# Acid, Aromatics and a Tight Strand: An Antibody Fv on a TrmH Family RNA Methyltransferase

The target is a TrmH family RNA methyltransferase from Caulobacteraceae, possibly one domain of it.

Target sequence: MSDFAPPVVILDKPQLAENIGAVARVMANFGLVDLRLVAPRDGWPQDRAWASASGADWVLDDLRVFDSVAEAVSDLE

Starting antibody, VH and VL, each numbered sequentially: VH: EVQLQESGPSLVKPSQTLSLTCSVTGDSISGQLLSWIRKFPGNKLEYMGYIQSPTNYNYHPSLKSRISITRDTSKNQYYLQLNSVTTEDTATYYCASGQFKVWGAGTTVTVSS VL: DIVLTQSPATLSVTPGDSVSLSCRASQSIDTSLHWYQQKSHESPRLLIKYASTLLSGIPSRFSGSGSGTDFTLSINSVETEDFGMYFCQQSDELPYTFGGGTKLEIK

Predicted complex (target, then binder):
């Protein structure tokens, strides 16, 4: 068994919405839930991300957006 | 469980500023998309805008000149400020988060002299 | 702005009937269309996202279909708790917009 928190996935300056969706899909396959975007180049939300995240919508639905990496990791060790 | 609750005045005079607070419990608002939506008499819904970070926000074009959506992550609160209100701004105001999965109970604001 | 036209404005039905609610968009919005239920004195409740994805906790008698400009919310065997207002909303482009609603009422 594991006593540690699941990893947080942070994408720094991602651009293509489809890639963000693909990341969410991979995360769901591994049971990861916490996805964070730092300064996404095309802004957020981007509906095309949900198209590539089929079956992992909840990862995108709850993702968080920050202006800097420092802010994105402020609640982590 | 995440809960949202709107608060503010129920009556505002024309030309004044409407200020509402959305208080969030059960999760941190940091990084979350927080929206304001209003429902006019007659059941018409209008999406007013959102804020997700200081640089990632958007306002409905018809409101852009008089709306401001801000947040205070230390208080876990989001705010709506709507300047120069008229009777046409009478509506029930809702805050919502998580791609509209969680809504507050709504607060009815009447604009009248 | 993308206009969403819901029809009919009112549906009067008996519990047990099956119904379909229409939402038409003024331009293609692919599948960026969502359905809400709002009962009297309650806030809106998201039922279906992205045209056909049913949210957790929503009864399976609800379903959604469509893409492009024509979307349908179906309720198989309406129950008394289903009466109320139904709204569609698009997220394809800003500003997000809502349809005018369909009232589902007891006959």
């Amino acid at each position: 068994m594991s006593d540690f928190a699941p990893p947080v996935v942070i994408l720094d300056k991602p651009q293509l919405a489809e890639n963000i969706g693909a990341v969410a899909r991979v995360m769901a396959n591994f049971g990861l839930v916490d996805l964070r975007l730092v300064a996404p180049r095309d802004g957020w939300p981007q509906d095309r991300a949900w198209a590539s995240a089929s079956g992992a919508d909840w990862v995108l639905d709850d993702l968080r957006v920050f202006d800097s990496v420092a802010e994105a990791v402020s609640d982590l060790e | 469980e995440v809960q949202l609750q709107e608060s503010g005045p129920s009556l505002v005079k024309p030309s004044q500023t409407l200020s509402l607070t959305c208080s969030v419990t059960g999760d941190s608002i940091s990084g979350q998309l927080l929206s304001w939506i209003r429902k006019f008499p007659g059941n018409k819904l209008e999406y007013m805008g959102y804020i997700q970070s200081p640089t990632n926000y958007n306002y409905h074009p018809s409101l852009k000149s008089r709306i401001s959506i801000t947040r205070d992550t230390s208080k876990n609160q989001y705010y709506l400020q709507l300047n120069s209100v008229t009777t046409e701004d009478t509506a029930t105001y809702y805050c919502a988060s998580g791609q509209f999965k969680v809504w507050g109970a709504g607060t009815t604001v009447t604009v009248s002299s | 702005d993308i206009v969403l036209t819901q029809s009919p404005a009112t549906l009067s039905v008996t519990p047990g009937d099956s119904v379909s609610l229409s939402c038409r968009a003024s331009q293609s919005i692919d599948t960026s269309l969502h359905w809400y239920q709002q009962k009297s004195h309650e806030s809106p409740r998201l039922l279906i996202k992205y045209a056909s994805t049913l949210l957790s906790g929503i009864p399976s008698r609800f379903s959604g279909s469509g893409s492009g400009t024509d979307f349908t919310l179906s309720i198989n065997s309406v129950e008394t708790e289903d009466f109320g207002m139904y709204f569609c909303q698009q997220s394809d482009e800003l500003p997000y917009t809502f349809g005018g609603g369909t009232k589902l009422e007891i006959k």

The structures and the outcomes alike are computed; they rest on predicted interfaces, not on measured affinities.

## CDR-H2 beside Asp67

The first round starts from the original antibody as the reference and makes two replacements in CDR-H2 of VH: glycine in place of Ser53 and aspartate in place of Thr55. Ser53 hydrogen-bonds to target Asp67. Thr55 lies against the same aspartate and bonds to it through both backbone and side chain. Together the replacements appear strongly detrimental to binding, by prediction, and the reference stands. The model settles on no reliable placement, so there are no new contacts to read. A likely reason is charge: Asp55 would bring a second negative group up to Asp67.

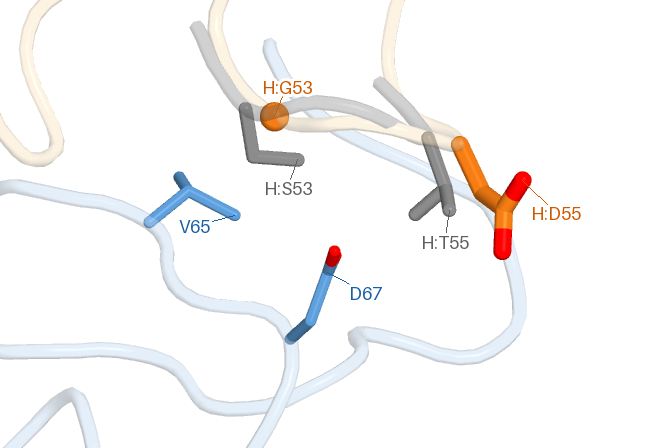
Close-up of aspartate in place of VH Thr55 and glycine in place of VH Ser53, near target Val65 and Asp67, with old side chains gray, new ones orange and target residues blue. Here and below, any dashes link polar atoms that lie close in one sampled model; the description keeps to bonds found in a majority of the models.

The next round changes VH at three places: aspartate for Ser28, methionine for Tyr50 and arginine for Ser53. In the reference, Ser28 bonds through its backbone to target Arg64, Tyr50 rests on Pro45 and hydrogen-bonds to the backbone of Trp44, and Ser53 bonds to Asp67. The predicted outcome is a large loss of binding, and the reference is kept. Again the pose is too uncertain to show contacts. Methionine cannot make tyrosine's hydrogen bond, which may be part of the cost.

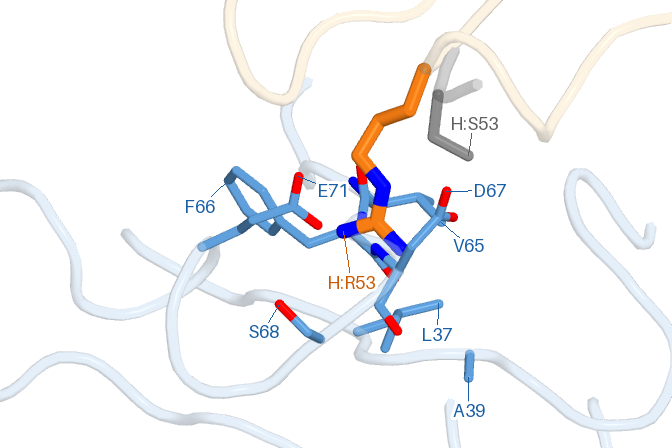
Close-up of arginine in place of VH Ser53, laid onto the earlier design's pose, near target Phe66, Asp67 and Glu71.

## CDR-H1 along Arg64, Val65 and Phe66

Three neighbors in VH CDR-H1 change next: glycine for Ser30, tyrosine for Gly31 and serine for Leu33. Ser30 bonds through its backbone to target Arg64, Gly31 pairs backbone to backbone with Val65, and Leu33 sits against Pro45. Predicted affinity falls far below that of the reference, which does not change. No dependable pose emerges. Small, polar serine is probably a poor stand-in for leucine against nonpolar Pro45.

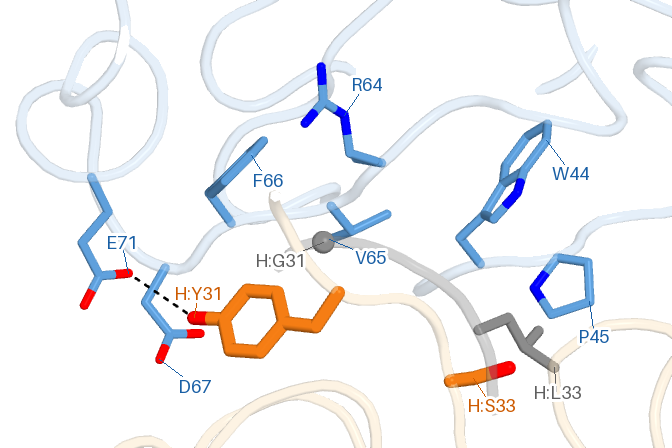
Close-up of tyrosine in place of VH Gly31 and serine in place of VH Leu33, near target Pro45, Arg64 and Val65.

The following round pairs glutamate for VH Gly31 with arginine for VL Ser91. Gly31 makes its backbone pairing with target Val65, while Ser91, in CDR-L3, hydrogen-bonds to Asp47. This variant shows much poorer predicted binding, and the reference remains. The model offers no trustworthy contacts. Size may matter more than charge here, since glutamate puts a long side chain where glycine has none.

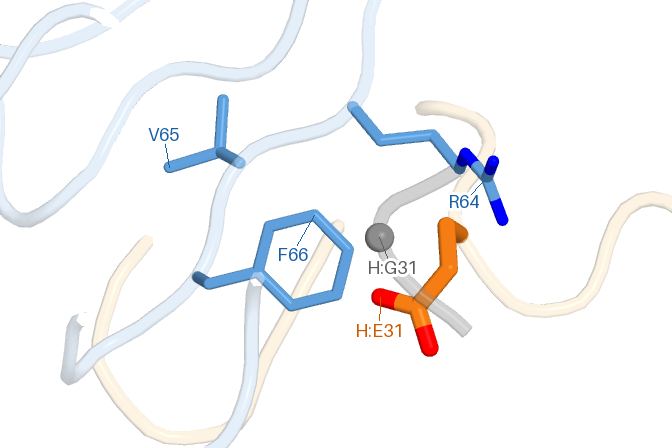
Close-up of glutamate in place of VH Gly31, near target Arg64, Val65 and Phe66.

Now arginine replaces VH Gln32, and serine replaces VL Asp92. Gln32 only grazes target Arg64, and Asp92 has equally slight contact with Asp47. With these replacements, binding is predicted to be stronger than for the reference, and both are carried forward. Arg32 hydrogen-bonds to the backbone of Asp62 and lies along Arg64 despite their matching charges. VH Gln52 gains a bond to the backbone of Leu63, and VL Lys49 a salt bridge with Asp57. In exchange, VH Asp27, Ser28 and Ser30 lose their bonds to Arg64. Removing a negative charge near Asp47 may also help, though Ser92 still touches it only lightly.

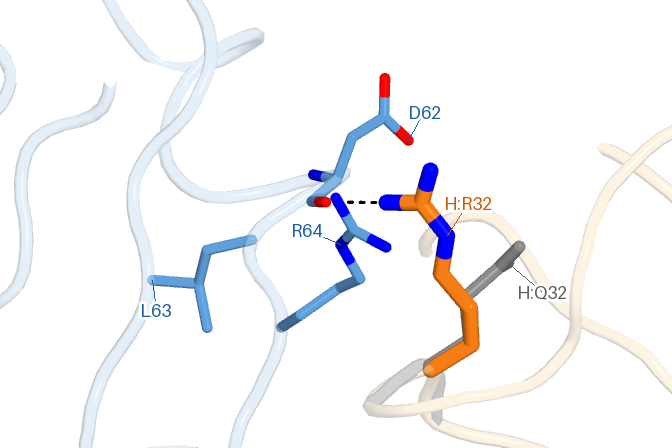
Close-up of arginine in place of VH Gln32, near target Asp62, Leu63 and Arg64.

From this new reference, arginine replaces VH Ser30, tyrosine replaces VH Gln52 and glycine replaces VL Ser92. Ser30 now has only slight contact with target Arg64 and Phe66; Gln52 touches Val65 and bonds to the backbone of Leu63; Ser92 brushes Asp47. The combination appears detrimental to predicted binding, though less severely than the earlier setbacks, and is not kept. Arg30 gains a salt bridge with Asp75, bonds to Ser74 and the backbone of Glu71, and contact with Phe66. Tyr52 bonds to Trp44, but the Leu63 bond goes, as does VH Asn56's bond to the backbone of Trp44. Arg30 also sits near Arg36 and Arg64, and that repulsion may offset its new bonds.

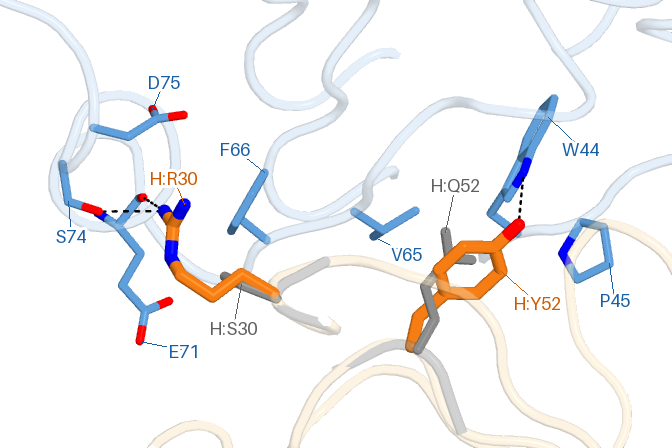
Close-up of arginine in place of VH Ser30 and tyrosine in place of VH Gln52, near target Trp44, Phe66 and Asp75.

## The floor at Trp44 and Pro45

Histidine now replaces both VH Leu33 and VH Gln52, and phenylalanine replaces VH Asn56. Leu33 covers target Pro45, Gln52 holds Val65 and the backbone of Leu63, and Asn56 touches Val65 while bonding to the backbone of Trp44. The outcome is a large predicted loss of binding, and the reference stays. His33 finds no lasting contact. His52 touches Trp44 and Val65, and Phe56 reaches Ala39, Pro40 and Val65, but neither keeps its predecessor's hydrogen bond. Losing those polar bonds probably costs more than the added nonpolar contact returns.

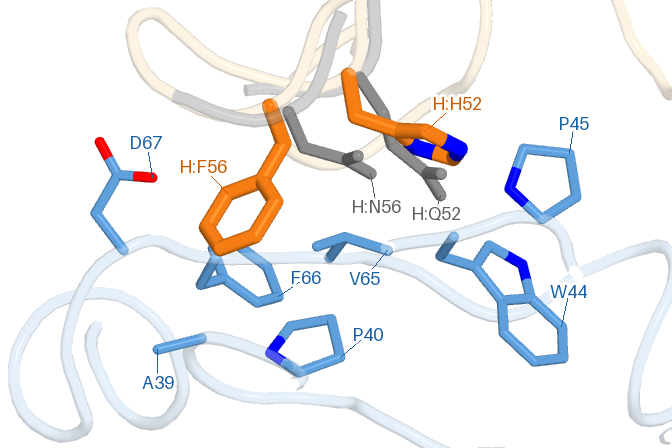
Close-up of phenylalanine in place of VH Asn56 and histidine in place of VH Gln52, near target Ala39, Trp44 and Val65.

## The acidic patches

The next round places glutamate for VH Pro54, arginine for VH Thr55 and arginine for VH Lys101. Pro54 has little contact with target Asp67, Thr55 bonds to that residue, and Lys101, in CDR-H3, forms a salt bridge with Asp61. Predicted affinity increases relative to the reference, and all three replacements are kept. Glu54 and Arg55 both bond to Asp67 through their backbones, and Arg101 forms salt bridges with Asp61 and Asp62. Added positive charge facing acidic residues is a plausible reason, but the round does not separate the three.

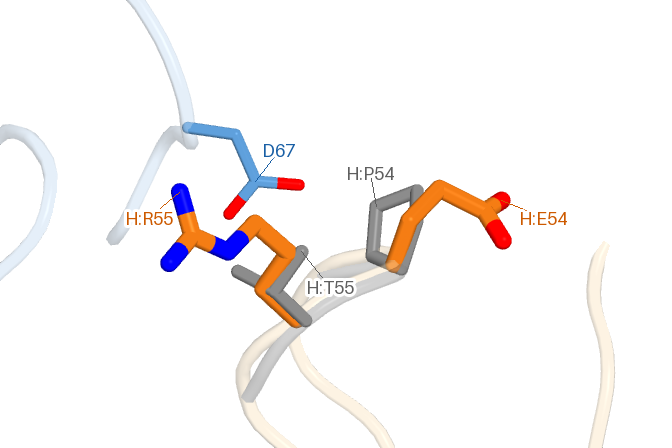
Close-up of arginine in place of VH Thr55 and glutamate in place of VH Pro54, near target Asp67.

Leucine then replaces VH Phe100, threonine replaces VL Ala51 and lysine replaces VL Ser92. Phe100 and Ala51 have no lasting contact with the target, and Ser92 touches Asp47 only lightly. The variant shows better predicted binding, and its replacements become part of the reference. Lys92 forms a salt bridge with Asp47, a natural match of charge, while Leu100 and Thr51 still touch nothing. VL Tyr50 gains a hydrogen bond to target Trp50 and contact with Asp57. Arg101 keeps Asp62 but loses Asp61, and VL Asp30 now lies near Asp47, its like in charge.

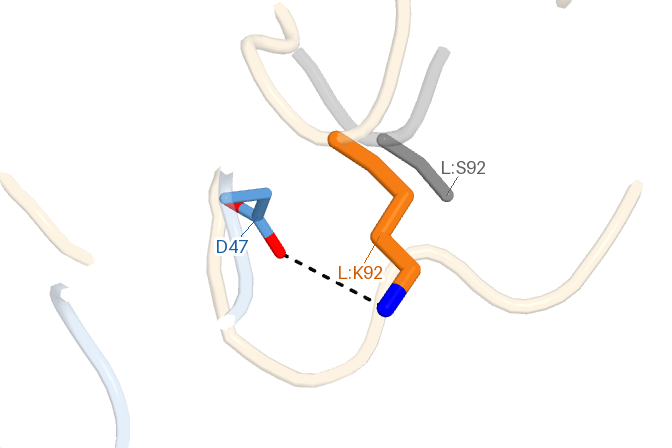
Close-up of lysine in place of VL Ser92, near target Asp47.

Three VH residues change next: tryptophan in place of Tyr50, aspartate in place of Gln99 and asparagine in place of Arg101. Tyr50 holds target Pro45 and the backbone of Trp44, Gln99 touches Trp50 and Asp61, and Arg101 is bridged to Asp62. With these replacements, binding is predicted to be far weaker than for the reference, which is retained. Trp50 still covers Pro45 but drops the hydrogen bond, and Asp99 and Asn101 make no steady contact. VH Arg32 picks up a salt bridge with Asp62. The shift toward negative charge beside Asp61 and Asp62 is a likely cause.

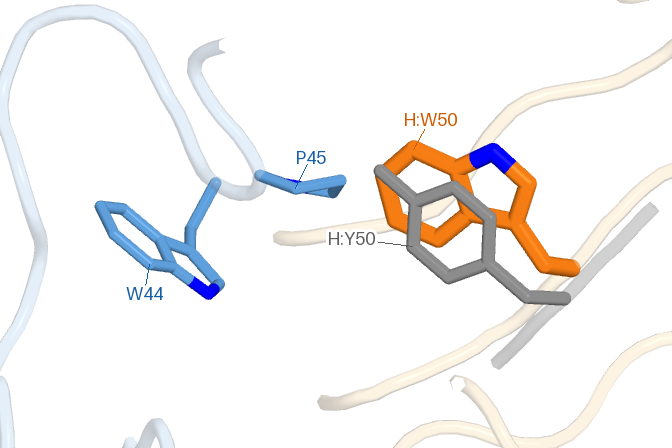
Close-up of tryptophan in place of VH Tyr50, near target Trp44 and Pro45.

The following round combines serine for VH Gly31, lysine for VH Arg101 and leucine for VL Ser91. Gly31 pairs with the backbone of target Val65, Arg101 bridges to Asp62, and Ser91 now has only slight contact with Asp47. The trio appears strongly detrimental to binding in the prediction, and the reference holds. Ser31 keeps the backbone pairing and adds contact with Arg64 and Phe66. Lys101, though still positive, reaches nothing steadily, and Leu91 grazes Asp47. The lost salt bridge may contribute, but the contacts do not fully explain so large a drop.

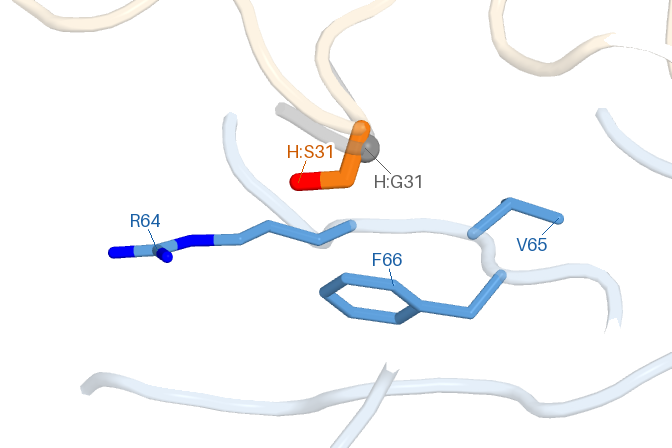
Close-up of serine in place of VH Gly31, near target Arg64, Val65 and Phe66.

## Pro45, Trp50 and the tyrosines around them

Arginine now replaces VH Leu33, tyrosine replaces VH Gln99 and phenylalanine replaces VL Tyr96. Leu33 lies on target Pro45, Gln99 touches Trp50 and Asp61, and Tyr96 has slight contact with Pro45. The predicted outcome is a large loss of binding, so none is adopted. Arg33 hardly meets Pro45, Tyr99 keeps Trp50 but not Asp61, and Phe96 is as marginal as Tyr96. VH Ser53 gains contact with Phe66. A charged side chain is probably ill suited to the nonpolar spot that leucine fills.

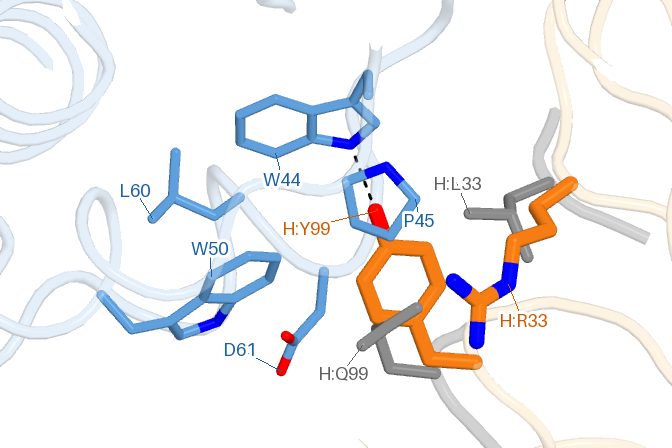
Close-up of tyrosine in place of VH Gln99 and arginine in place of VH Leu33, near target Pro45, Trp50 and Asp61.

Next come aspartate for VH Gly31, lysine for VH Tyr50 and asparagine for VL Tyr50. Gly31 pairs with target Val65; VH Tyr50 holds Pro45 and the backbone of Trp44; VL Tyr50 bonds to target Trp50 and touches it and Asp57. Predicted affinity decreases greatly relative to the reference, which is unchanged. The antibody also takes a different pose. There Asp31 touches Gly55 and pairs with the backbone of Trp58, Lys50 bridges to Asp62, and Asn50 touches Val65 and bonds to the backbone of Trp44. Losing two aromatic side chains may destabilize the original arrangement.

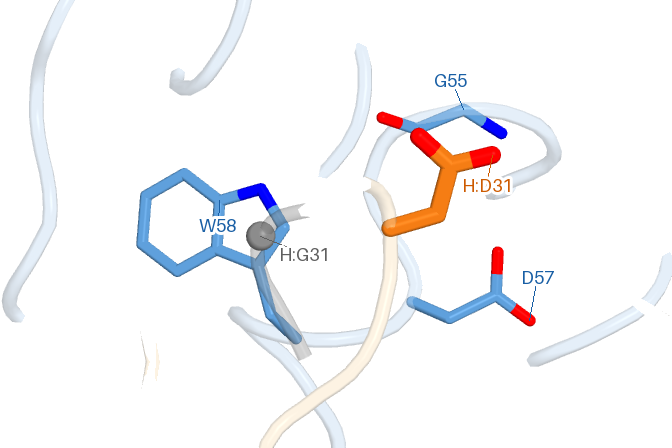
Close-up of aspartate in place of VH Gly31, with the old binder laid onto the new pose, near target Gly55, Asp57 and Trp58.

## The Phe66 side and the glycines

Leucine replaces VH Ser30 and aspartate replaces VL Ser91. Ser30 lies lightly against target Arg64 and Phe66, and Ser91 against Asp47. This variant shows much poorer predicted binding and is set aside. Leu30 does rest on Phe66, but Asp91 has no steady contact. VL Tyr50 bonds to Asp61 and Lys92 lies against Asp47, while VH Gln99 loses Trp50 and VL Ser32 its bond to Asp47. Repulsion between Asp91 and Asp47 is a reasonable suspicion.

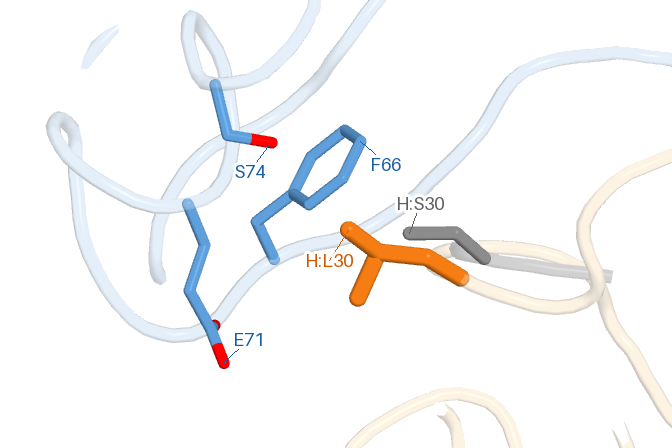
Close-up of leucine in place of VH Ser30, near target Phe66, Glu71 and Ser74.

Another round sets phenylalanine for VH Gly31 beside tyrosine for VH Gly98. Gly31 makes its backbone pairing with target Val65, and Gly98, in CDR-H3, has slight contact with Asp61 and Asp62. With both replacements, binding is predicted to be far weaker than for the reference, which stays in place. No reliable pose results. Both changes put a bulky ring where there was no side chain, so crowding is a plausible cause.

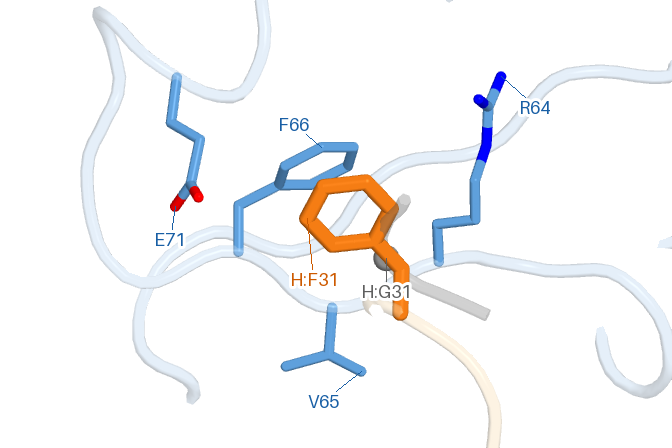
Close-up of phenylalanine in place of VH Gly31, near target Arg64, Val65 and Phe66.

## The best design and what the target wants

The best design is the reference that gained VL Lys92, and it is predicted to bind far better than the starting antibody. It carries Arg32, Glu54, Arg55, Leu100 and Arg101 in VH, and Thr51 and Lys92 in VL.

Final antibody, VH and VL: VH: EVQLQESGPSLVKPSQTLSLTCSVTGDSISGRLLSWIRKFPGNKLEYMGYIQSERNYNYHPSLKSRISITRDTSKNQYYLQLNSVTTEDTATYYCASGQLRVWGAGTTVTVSS VL: DIVLTQSPATLSVTPGDSVSLSCRASQSIDTSLHWYQQKSHESPRLLIKYTSTLLSGIPSRFSGSGSGTDFTLSINSVETEDFGMYFCQQSKELPYTFGGGTKLEIK

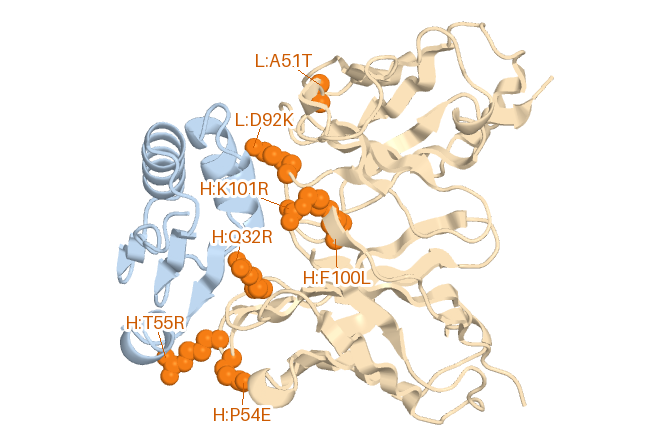
The whole final complex, with the target pale blue, the antibody pale orange and the side chains that differ from the start shown as orange spheres.

The predictions favor positive charge where the target is acidic: VL Lys92 at Asp47, VL Lys49 at Asp57 and Asp61, and VH Arg101 at Asp62. VH Arg32 also serves well, bonding to the backbone of Asp62. Arginine is favored at VH 55, near Asp67, though it arrived with other changes. Charge alone is not enough: lysine at VH 101 accompanies a large predicted loss in one round, and arginine at VL 91 in another.

Around Trp44 and Pro45, the predictions favor leucine at VH 33 and tyrosine at VH 50. Serine, histidine and arginine at the first, and methionine, tryptophan and lysine at the second, all appear in losing combinations. VL Tyr50, against target Trp50, also looks worth keeping, as do the polar side chains of VH Gln52 and Asn56, which bond to the target's backbone.

At VH 31, beside Val65, glycine is favored: every larger residue tried there comes with a large predicted loss, always alongside other changes. What to avoid, on this evidence, is added acid facing the aspartates, side chains at VH 31, and polar or charged substitutes for Leu33. Since nearly every round mixes several replacements, these remain preferences to test one at a time.